Researcher: The target is killer suppression protein HigA from Tannerella: MHLFFANSQLEKLCTSHERAVKKYGARCADILFYRLMQMEEAKDLVELSQQAGRFHSLAGNRKGQWACSLLGGLRLIFVPGAHGEMVLKEITAPYLTITEITDYHH

The starting antibody Fv, numbered sequentially along each chain, is: VH: EVQLVQSGAEVKKPGASVKVSCKASGYNFTFSIMHWVRQAPGQGLEWIGGIMPFVNRIVYRRKFQGRVTMTADTSTSTVYMELSSLRSEDTAVYYCARHGTRPGDIVWGQGTLVTVSS VL: DVQVTQSPSSLSASVGDRVTITCRSSQSVDPRRGISFLSWYLHKPGKAPQLLIYEVSKRASGVPDRFSGSGSGTDFTLTISSLQPEDFATYYCMQSSVLTLTFGQGTKVEIK

Computed backbone of the complex, before any changes:
Amino acid sequence: MHLFFANSQLEKLCTSHERAVKKYGARCADILFYRLMQMEEAKDLVELSQQAGRFHSLAGNRKGQWACSLLGGLRLIFVPGAHGEMVLKEITAPYLTITEITDYHH
Amino acid sequence: EVQLVQSGAEVKKPGASVKVSCKASGYNFTFSIMHWVRQAPGQGLEWIGGIMPFVNRIVYRRKFQGRVTMTADTSTSTVYMELSSLRSEDTAVYYCARHGTRPGDIVWGQGTLVTVSS
Amino acid sequence: DVQVTQSPSSLSASVGDRVTITCRSSQSVDPRRGISFLSWYLHKPGKAPQLLIYEVSKRASGVPDRFSGSGSGTDFTLTISSLQPEDFATYYCMQSSVLTLTFGQGTKVEIK
Repeated sequence: MHLFFANSQLEKLCTSHERAVKKYGARCADILFYRLMQMEEAKDLVELSQQAGRFHSLAGNRKGQWACSLLGGLRLIFVPGAHGEMVLKEITAPYLTITEITDYHH
Repeated sequence: EVQLVQSGAEVKKPGASVKVSCKASGYNFTFSIMHWVRQAPGQGLEWIGGIMPFVNRIVYRRKFQGRVTMTADTSTSTVYMELSSLRSEDTAVYYCARHGTRPGDIVWGQGTLVTVSS
Repeated sequence: DVQVTQSPSSLSASVGDRVTITCRSSQSVDPRRGISFLSWYLHKPGKAPQLLIYEVSKRASGVPDRFSGSGSGTDFTLTISSLQPEDFATYYCMQSSVLTLTFGQGTKVEIK
């Protein structure tokens, strides 16, 4: 799936090993990049949800959002669609937008 | 289809360097991990290092740190592994391997025989 | 660094025998976290390694059901329920962790 980022700070963290290590440490940064590779390689959310890393949809006040595990309690949060928009009818391939990295347990 | 095509066999003298190439096709080269693994005659498989081209993240096995250099050229979808200060014990078949994120998705190159002899 | 130790280093067996190979890792494997994975490979001279088992217990495509994997935490097992002539080879367990691979020293399965 094609990846988009909700803001430039997330884009820099998710595309620079040095910046990710500075904020999250080396082990967490490597896991972050592995999760991004899983998301990029998967054809759709069905395939992604079957992979290791606890890819799942969220409930409650986060309904419509998705999460996967990083190191410890850290989560990568994303939504289906480009630039956080849900205009999937005009997109021939699934898109995901990274919206948040947070220490959040559901 | 994922394919990895390696450069041909090489014969080197002790103290020289060798650079082996691995050209990839059939997947998103930038967003995949490439590994180098070797097997010396009568020995087991030995991991040398891995590269994530997306962020130019490289990890070497400690044994090879300082003698090995891995690089990626995204414009040609090619990974290189250079091993310096060669010794006879570096005689081995060298493999590149692409480890995908899908379950069980690994593809090996055909191997490159490197012979170090005086 | 992760260390992976196989046992035995070699064994002799006959066609039809049940073969068990064990693997112990210095670092725990939890496939639910998607951080570390354990795999089993078959390797014959002059050929690239062949994946048999991934994620501890899942058979790779085209691998016969006589091959099975089990284990958790740090201790893992490859079992061949009825050894066939084509199964005489060297077997490796391998632990992967994001950018690193660690192979066991190998187990050579030889004809008795």

Modeller: Every structure and outcome here is a computed prediction, and none is an experimental measurement.

Researcher: What does light Gly34Ala + Ile35Tyr, in CDR-L1, do?

Modeller: It ranks better than the start and becomes the incumbent. Light Ala34 trades glycine's backbone hydrogen bond to target Arg35 for packing against target Ala52, while light Tyr35 covers target Ile31 as isoleucine does. A close approach between two positive charges, light Arg33 and target Arg54, also disappears. Extra packing and less repulsion may both help, but neither replacement can be credited alone.

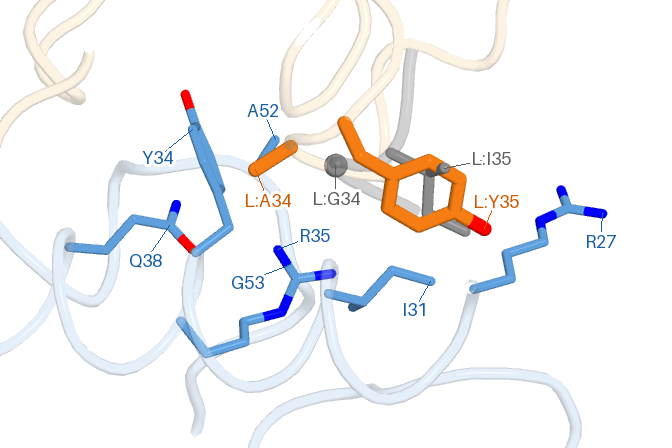
Light Gly34Ala + Ile35Tyr, with old side chains gray, new ones orange, and target residues including Ile31, Arg35 and Ala52 blue. These views use one predicted model apiece and draw its polar contacts as dashes; the text counts only contacts that most of the models share.

Researcher: How about heavy Phe31Asn + light Ala34Gly?

Modeller: The pair is predicted to be harmless but no improvement, so the incumbent stays. In CDR-H1, heavy Phe31 rests against target Glu40, whereas asparagine only grazes that area, and heavy Asn28 loses its hydrogen bond to the same glutamate. Light Gly34 recovers its bond to target Arg35, and light Phe37 reaches target Ala52. The gains and losses may cancel.

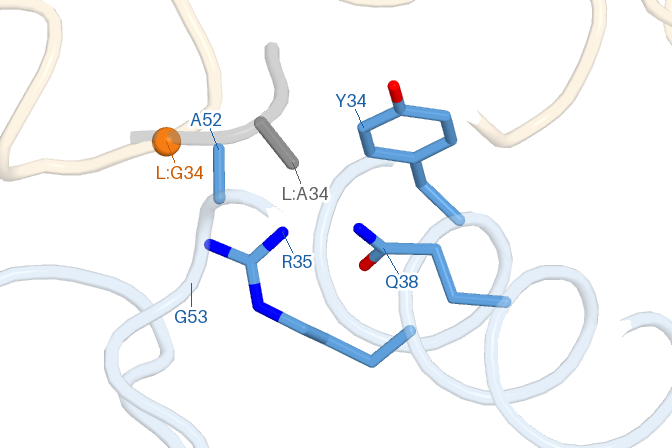
Light Ala34Gly beside target Arg35, Ala52 and Gly53.

Researcher: And heavy Arg102Gly, in CDR-H3?

Modeller: It ranks far worse. Arginine forms salt bridges with target Glu41 and Glu47, packs against both and hydrogen-bonds to the Glu41 backbone. Glycine hardly reaches Glu41. Small gains on the light chain do not compensate, which suggests that this acidic patch wants a long, positive side chain.

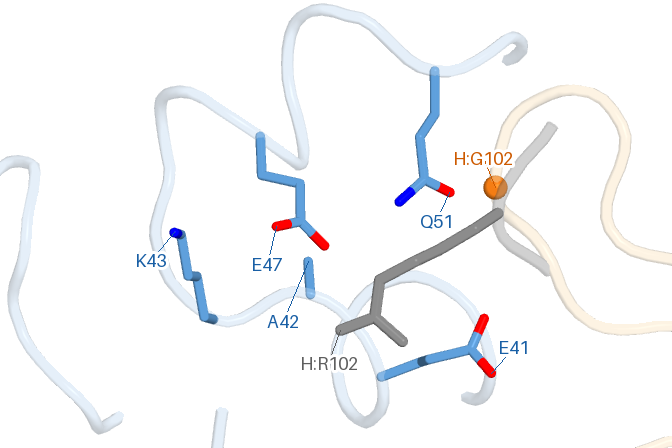
Heavy Arg102Gly with target Glu41 and Glu47.

Researcher: What happens with heavy Phe31Asn + Val55Asn?

Modeller: The calculation strongly disfavors it. In the incumbent, heavy Phe31 lies against target Glu40, and heavy Val55, in CDR-H2, against target Thr15 and Phe33. The variant has no reliably predicted placement, so its contacts are unknown. Since Phe31Asn is tolerated in the earlier pairing, suspicion falls on a small polar residue at heavy 55 facing an aromatic ring.

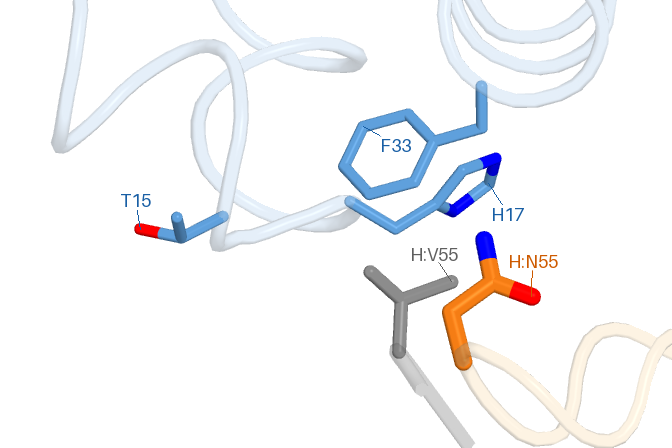
Heavy Val55Asn near target Thr15, His17 and Phe33.

Researcher: How does heavy Ile33Tyr + light Arg32Tyr fare?

Modeller: It underperforms in silico. Heavy Ile33, in CDR-H1, fits against Tyr34 and Met37 on a target helix, and tyrosine keeps only Met37. In CDR-L1, light Arg32 brushes target Gly53 and Arg54, while its replacement makes no lasting contact. A ring may fit poorly at heavy 33, though this variant cannot separate the two effects.

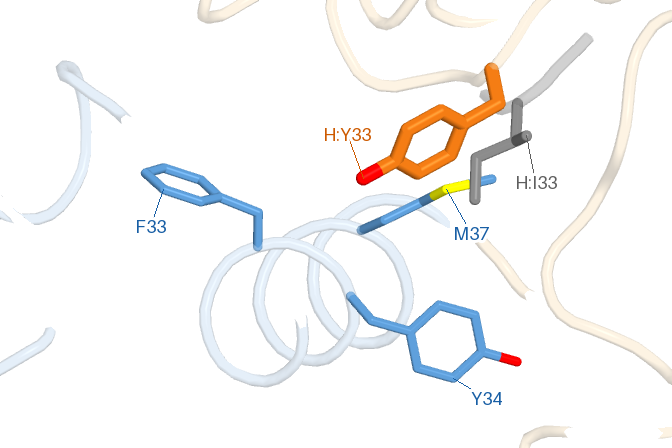
Heavy Ile33Tyr with target Phe33, Tyr34 and Met37.

Researcher: What about heavy Val55Asp + heavy Arg98His + light Leu99Ile?

Modeller: That is computed to be very unfavorable, and no trustworthy arrangement of the complex emerges. Aspartate puts a charge where valine meets target Thr15 and Phe33. Histidine, shorter and mostly neutral, is unlikely to preserve the salt bridge from heavy Arg98, in CDR-H3, to target Glu41. Light Leu99, in CDR-L3, only skims target Asp30, so the heavy replacements seem the likelier causes.

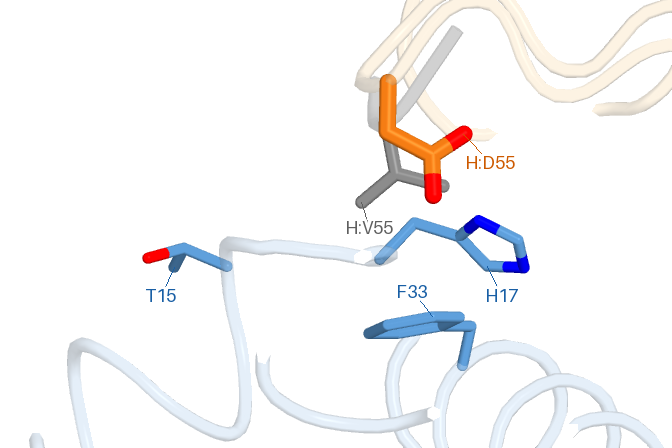
Heavy Val55Asp, with the variant laid onto the earlier design's pose, near target Thr15, His17 and Phe33.

Researcher: Does heavy Thr101Ala, in CDR-H3, change anything?

Modeller: It ranks about level, and threonine stays. Threonine nestles against target Tyr34, Met37 and Gln38 and hydrogen-bonds to Glu41 through both side chain and backbone. Alanine retains much of the packing and makes backbone bonds to target Tyr34 and Glu41, so a small residue seems sufficient. Heavy Arg102 loses its hold on Glu41 without evident cost, perhaps because its bridge to target Glu47 remains.

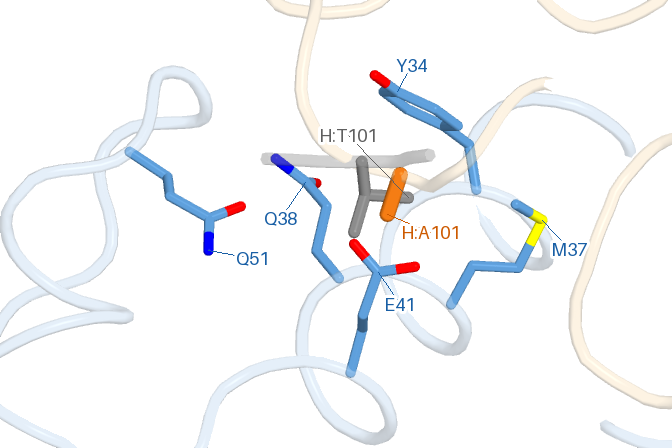
Heavy Thr101Ala among target Tyr34, Met37, Gln38 and Glu41.

Researcher: What comes of light Arg32Glu?

Modeller: It is predicted to be helpful and is carried forward. Arginine only brushes target Gly53 and Arg54, and glutamate has no persistent contact, so direct contacts do not explain the gain. Reversing the charge may improve longer-range electrostatics near target Arg54.

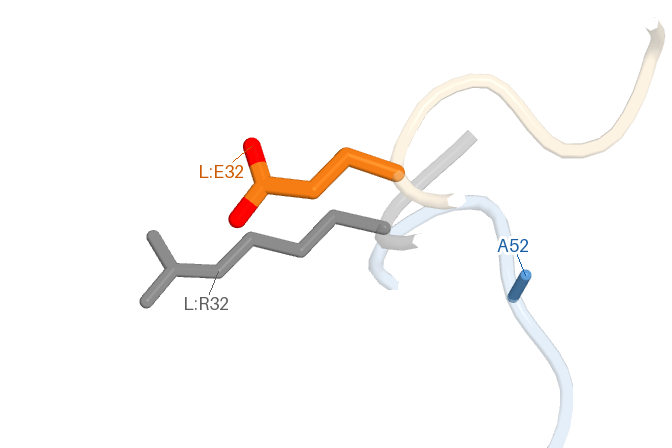
Light Arg32Glu with target Ala52.

Researcher: And light Gln27Asp + Ala34Glu, both in CDR-L1?

Modeller: This variant outperforms the incumbent in silico and takes its place. Where alanine leans on target Ala52, light Glu34 forms a salt bridge with target Arg54, packs along Gly53 and Arg54, and hydrogen-bonds to the Gly53 backbone. Its own backbone bonds to target Arg35, a contact light Arg33 gives up. Neither residue at light 27 holds a contact, so Glu34 is the more visible explanation, although the added charge of Asp27 may contribute.

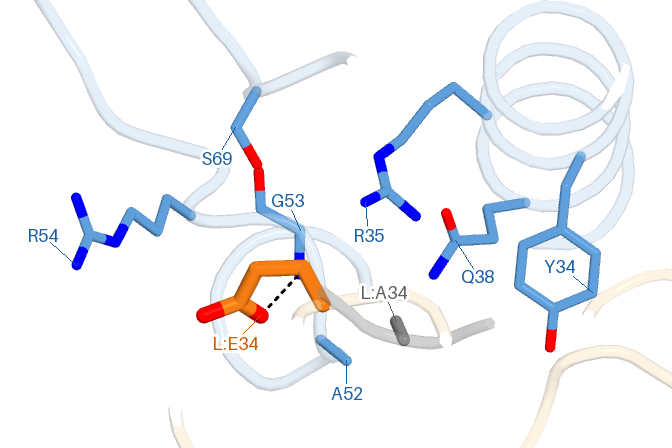
Light Ala34Glu beside target Arg35, Ala52, Gly53 and Arg54.

Researcher: How does heavy Asn28Gly + heavy Arg57Gln + light Val98Ile compare?

Modeller: It ranks much worse, and the antibody shifts on the target. Heavy Gly28, in CDR-H1, loses the hydrogen bond to target Glu40, though heavy Thr30 picks one up. In CDR-H2, heavy Gln57 still engages target His17 but lacks arginine's salt bridge to Asp30. In CDR-L3, light Ile98 keeps valine's contacts with target Asp30, Ile31 and Tyr34. Heavy Met52 and Thr101 both come away from target Met37. The missing bridge and disturbed packing are plausible causes.

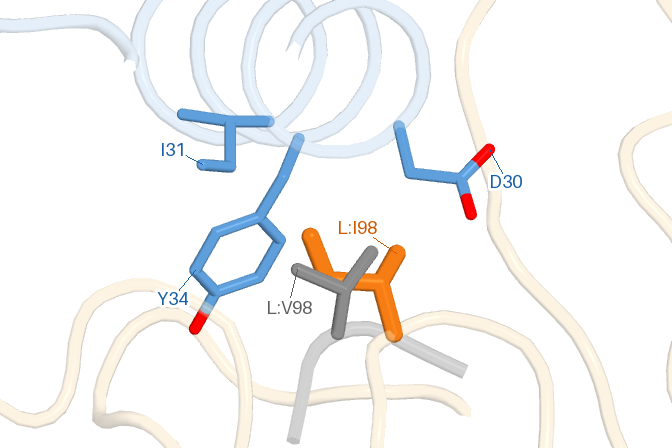
Light Val98Ile with target Asp30, Ile31 and Tyr34.

Researcher: What about heavy Ile33Phe alone?

Modeller: It is disfavored by the calculation. Phenylalanine touches target Tyr34 and Met37, where the incumbent's isoleucine touches only Met37. Yet, despite some gains nearby, heavy Met52 loses target Met37, heavy Thr101 stops packing against target Tyr34, and heavy Arg102 loses its bond to the target Glu41 backbone. Together with the tyrosine variant, this suggests that a ring here crowds its neighbors.

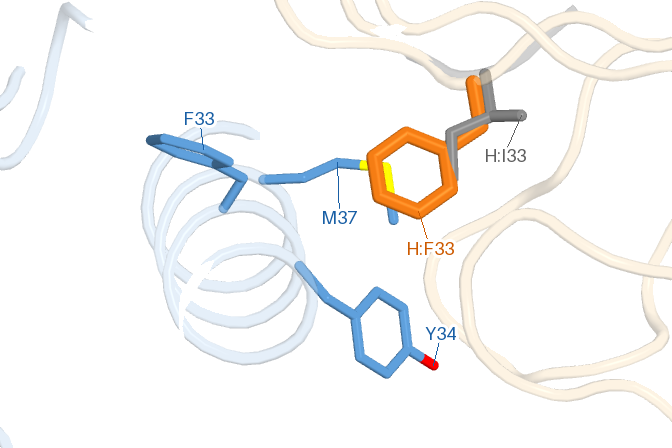
Heavy Ile33Phe beside target Phe33, Tyr34 and Met37.

Researcher: What is the result for heavy Arg57Leu + light Glu34His?

Modeller: The combination is predicted to be very harmful. Heavy Leu57 still lies against target His17 but loses the hydrogen bond to it and the salt bridge to Asp30. Light His34 abandons target Arg35, Gly53 and Arg54 for contact with Arg27, and light Tyr35 leaves target Leu71. Removing charge pairs on both chains probably accounts for the drop, in unknown shares.

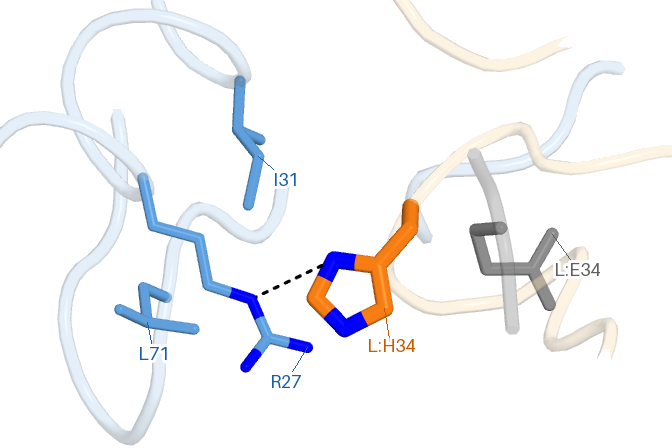
Light Glu34His, with the old binder laid onto the new pose, near target Arg27, Ile31 and Leu71.

Researcher: And heavy Met52Leu + heavy Thr101Glu + light Val98Tyr?

Modeller: It underperforms badly in silico, with a placement too uncertain to read. In the incumbent, heavy Met52, in CDR-H2, covers target Phe33 and Met37, while heavy Thr101 and light Val98 sit against the same helix. Glutamate at heavy 101 could repel target Glu41, and tyrosine could be too bulky at light 98, but neither effect is isolated.

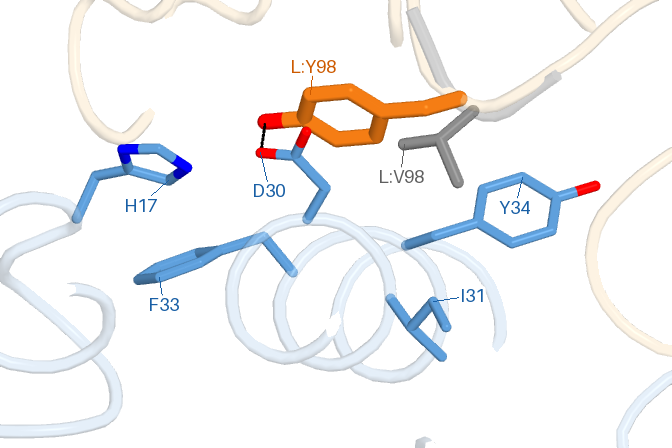
Light Val98Tyr near target Asp30, Ile31 and Tyr34.

Researcher: How about heavy Val55Leu + Arg57Ser + Thr101Leu?

Modeller: This ranks far below the incumbent, again without a dependable structure. Serine is presumably unable to replace arginine at target His17 and Asp30. Leucine at heavy 101 cannot make threonine's side-chain hydrogen bond to target Glu41 and, unlike alanine, adds bulk. The effect of leucine at heavy 55, where valine meets target Thr15 and Phe33, cannot be separated out.

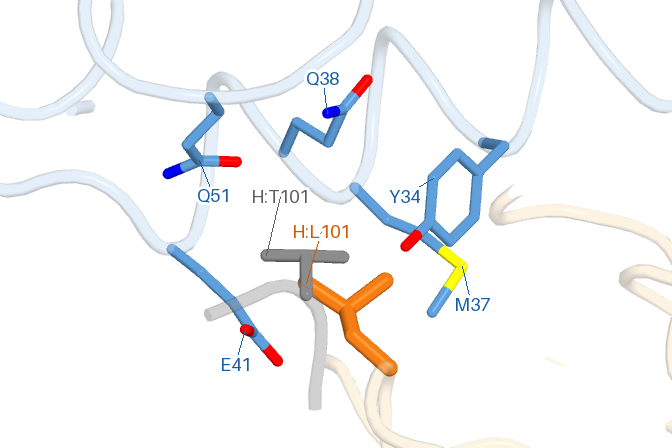
Heavy Thr101Leu among target Tyr34, Met37, Gln38 and Glu41.

Researcher: What does heavy Val55Trp + heavy Asp105Gln + light Ser97Asp do?

Modeller: It is favored by the calculation and becomes the incumbent. Heavy Trp55 keeps valine's contacts with target Thr15 and Phe33, extends to Met37 and hydrogen-bonds to the Cys14 backbone. Heavy Gln105, in CDR-H3, makes no stable contact but removes a negative charge near target Glu41. In CDR-L3, light Asp97 forms a salt bridge with target Arg27, where serine has no steady partner. Any of these could help outweigh the lost hydrogen bond between heavy Arg57 and target His17.

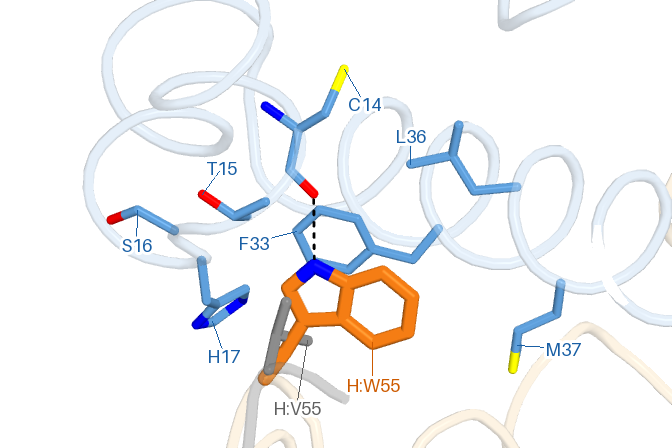
Heavy Val55Trp with target Cys14, Thr15, Phe33 and Met37.

Researcher: Which design is best overall?

Modeller: That variant, which ranks far better than the start. It carries heavy Val55Trp + Asp105Gln and light Gln27Asp + Arg32Glu + Gly34Glu + Ile35Tyr + Ser97Asp.

Its sequence is: VH: EVQLVQSGAEVKKPGASVKVSCKASGYNFTFSIMHWVRQAPGQGLEWIGGIMPFWNRIVYRRKFQGRVTMTADTSTSTVYMELSSLRSEDTAVYYCARHGTRPGQIVWGQGTLVTVSS VL: DVQVTQSPSSLSASVGDRVTITCRSSDSVDPEREYSFLSWYLHKPGKAPQLLIYEVSKRASGVPDRFSGSGSGTDFTLTISSLQPEDFATYYCMQSDVLTLTFGQGTKVEIK

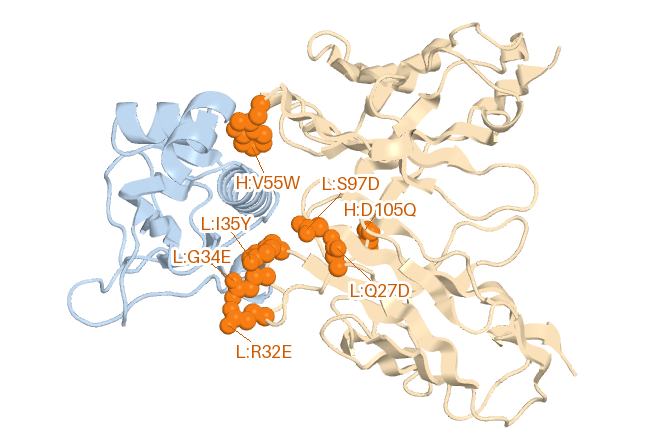
The whole final complex, with the target pale blue, the binder pale orange and side chains that differ from the start as orange spheres.

Researcher: So what does this target want from a binder?

Modeller: The predictions favor hydrophobic packing on the target helix bearing Ile31, Phe33, Tyr34 and Met37, surrounded by complementary charges. In the confidently modelled final complex, that packing comes largely from heavy Phe31, Ile33, Met52, Trp55 and Thr101, and light Tyr35 and Val98. Heavy 55 has room for a large aromatic, heavy 33 does better with isoleucine than a ring, and heavy 101 accepts small residues.

They also favor arginines at heavy 57, 98 and 102, facing target Asp30, Glu41 and Glu47, though only Arg102 is tested alone. The light chain does better with acidic residues: Glu34 opposite target Arg54, Glu32 in the same loop, and Asp97 opposite target Arg27. The calculations argue against removing the heavy arginines or light Glu34 and, less certainly because those replacements come in groups, against small polar residues at heavy 55, acids near target Glu41, and added bulk at heavy 101 or light 98.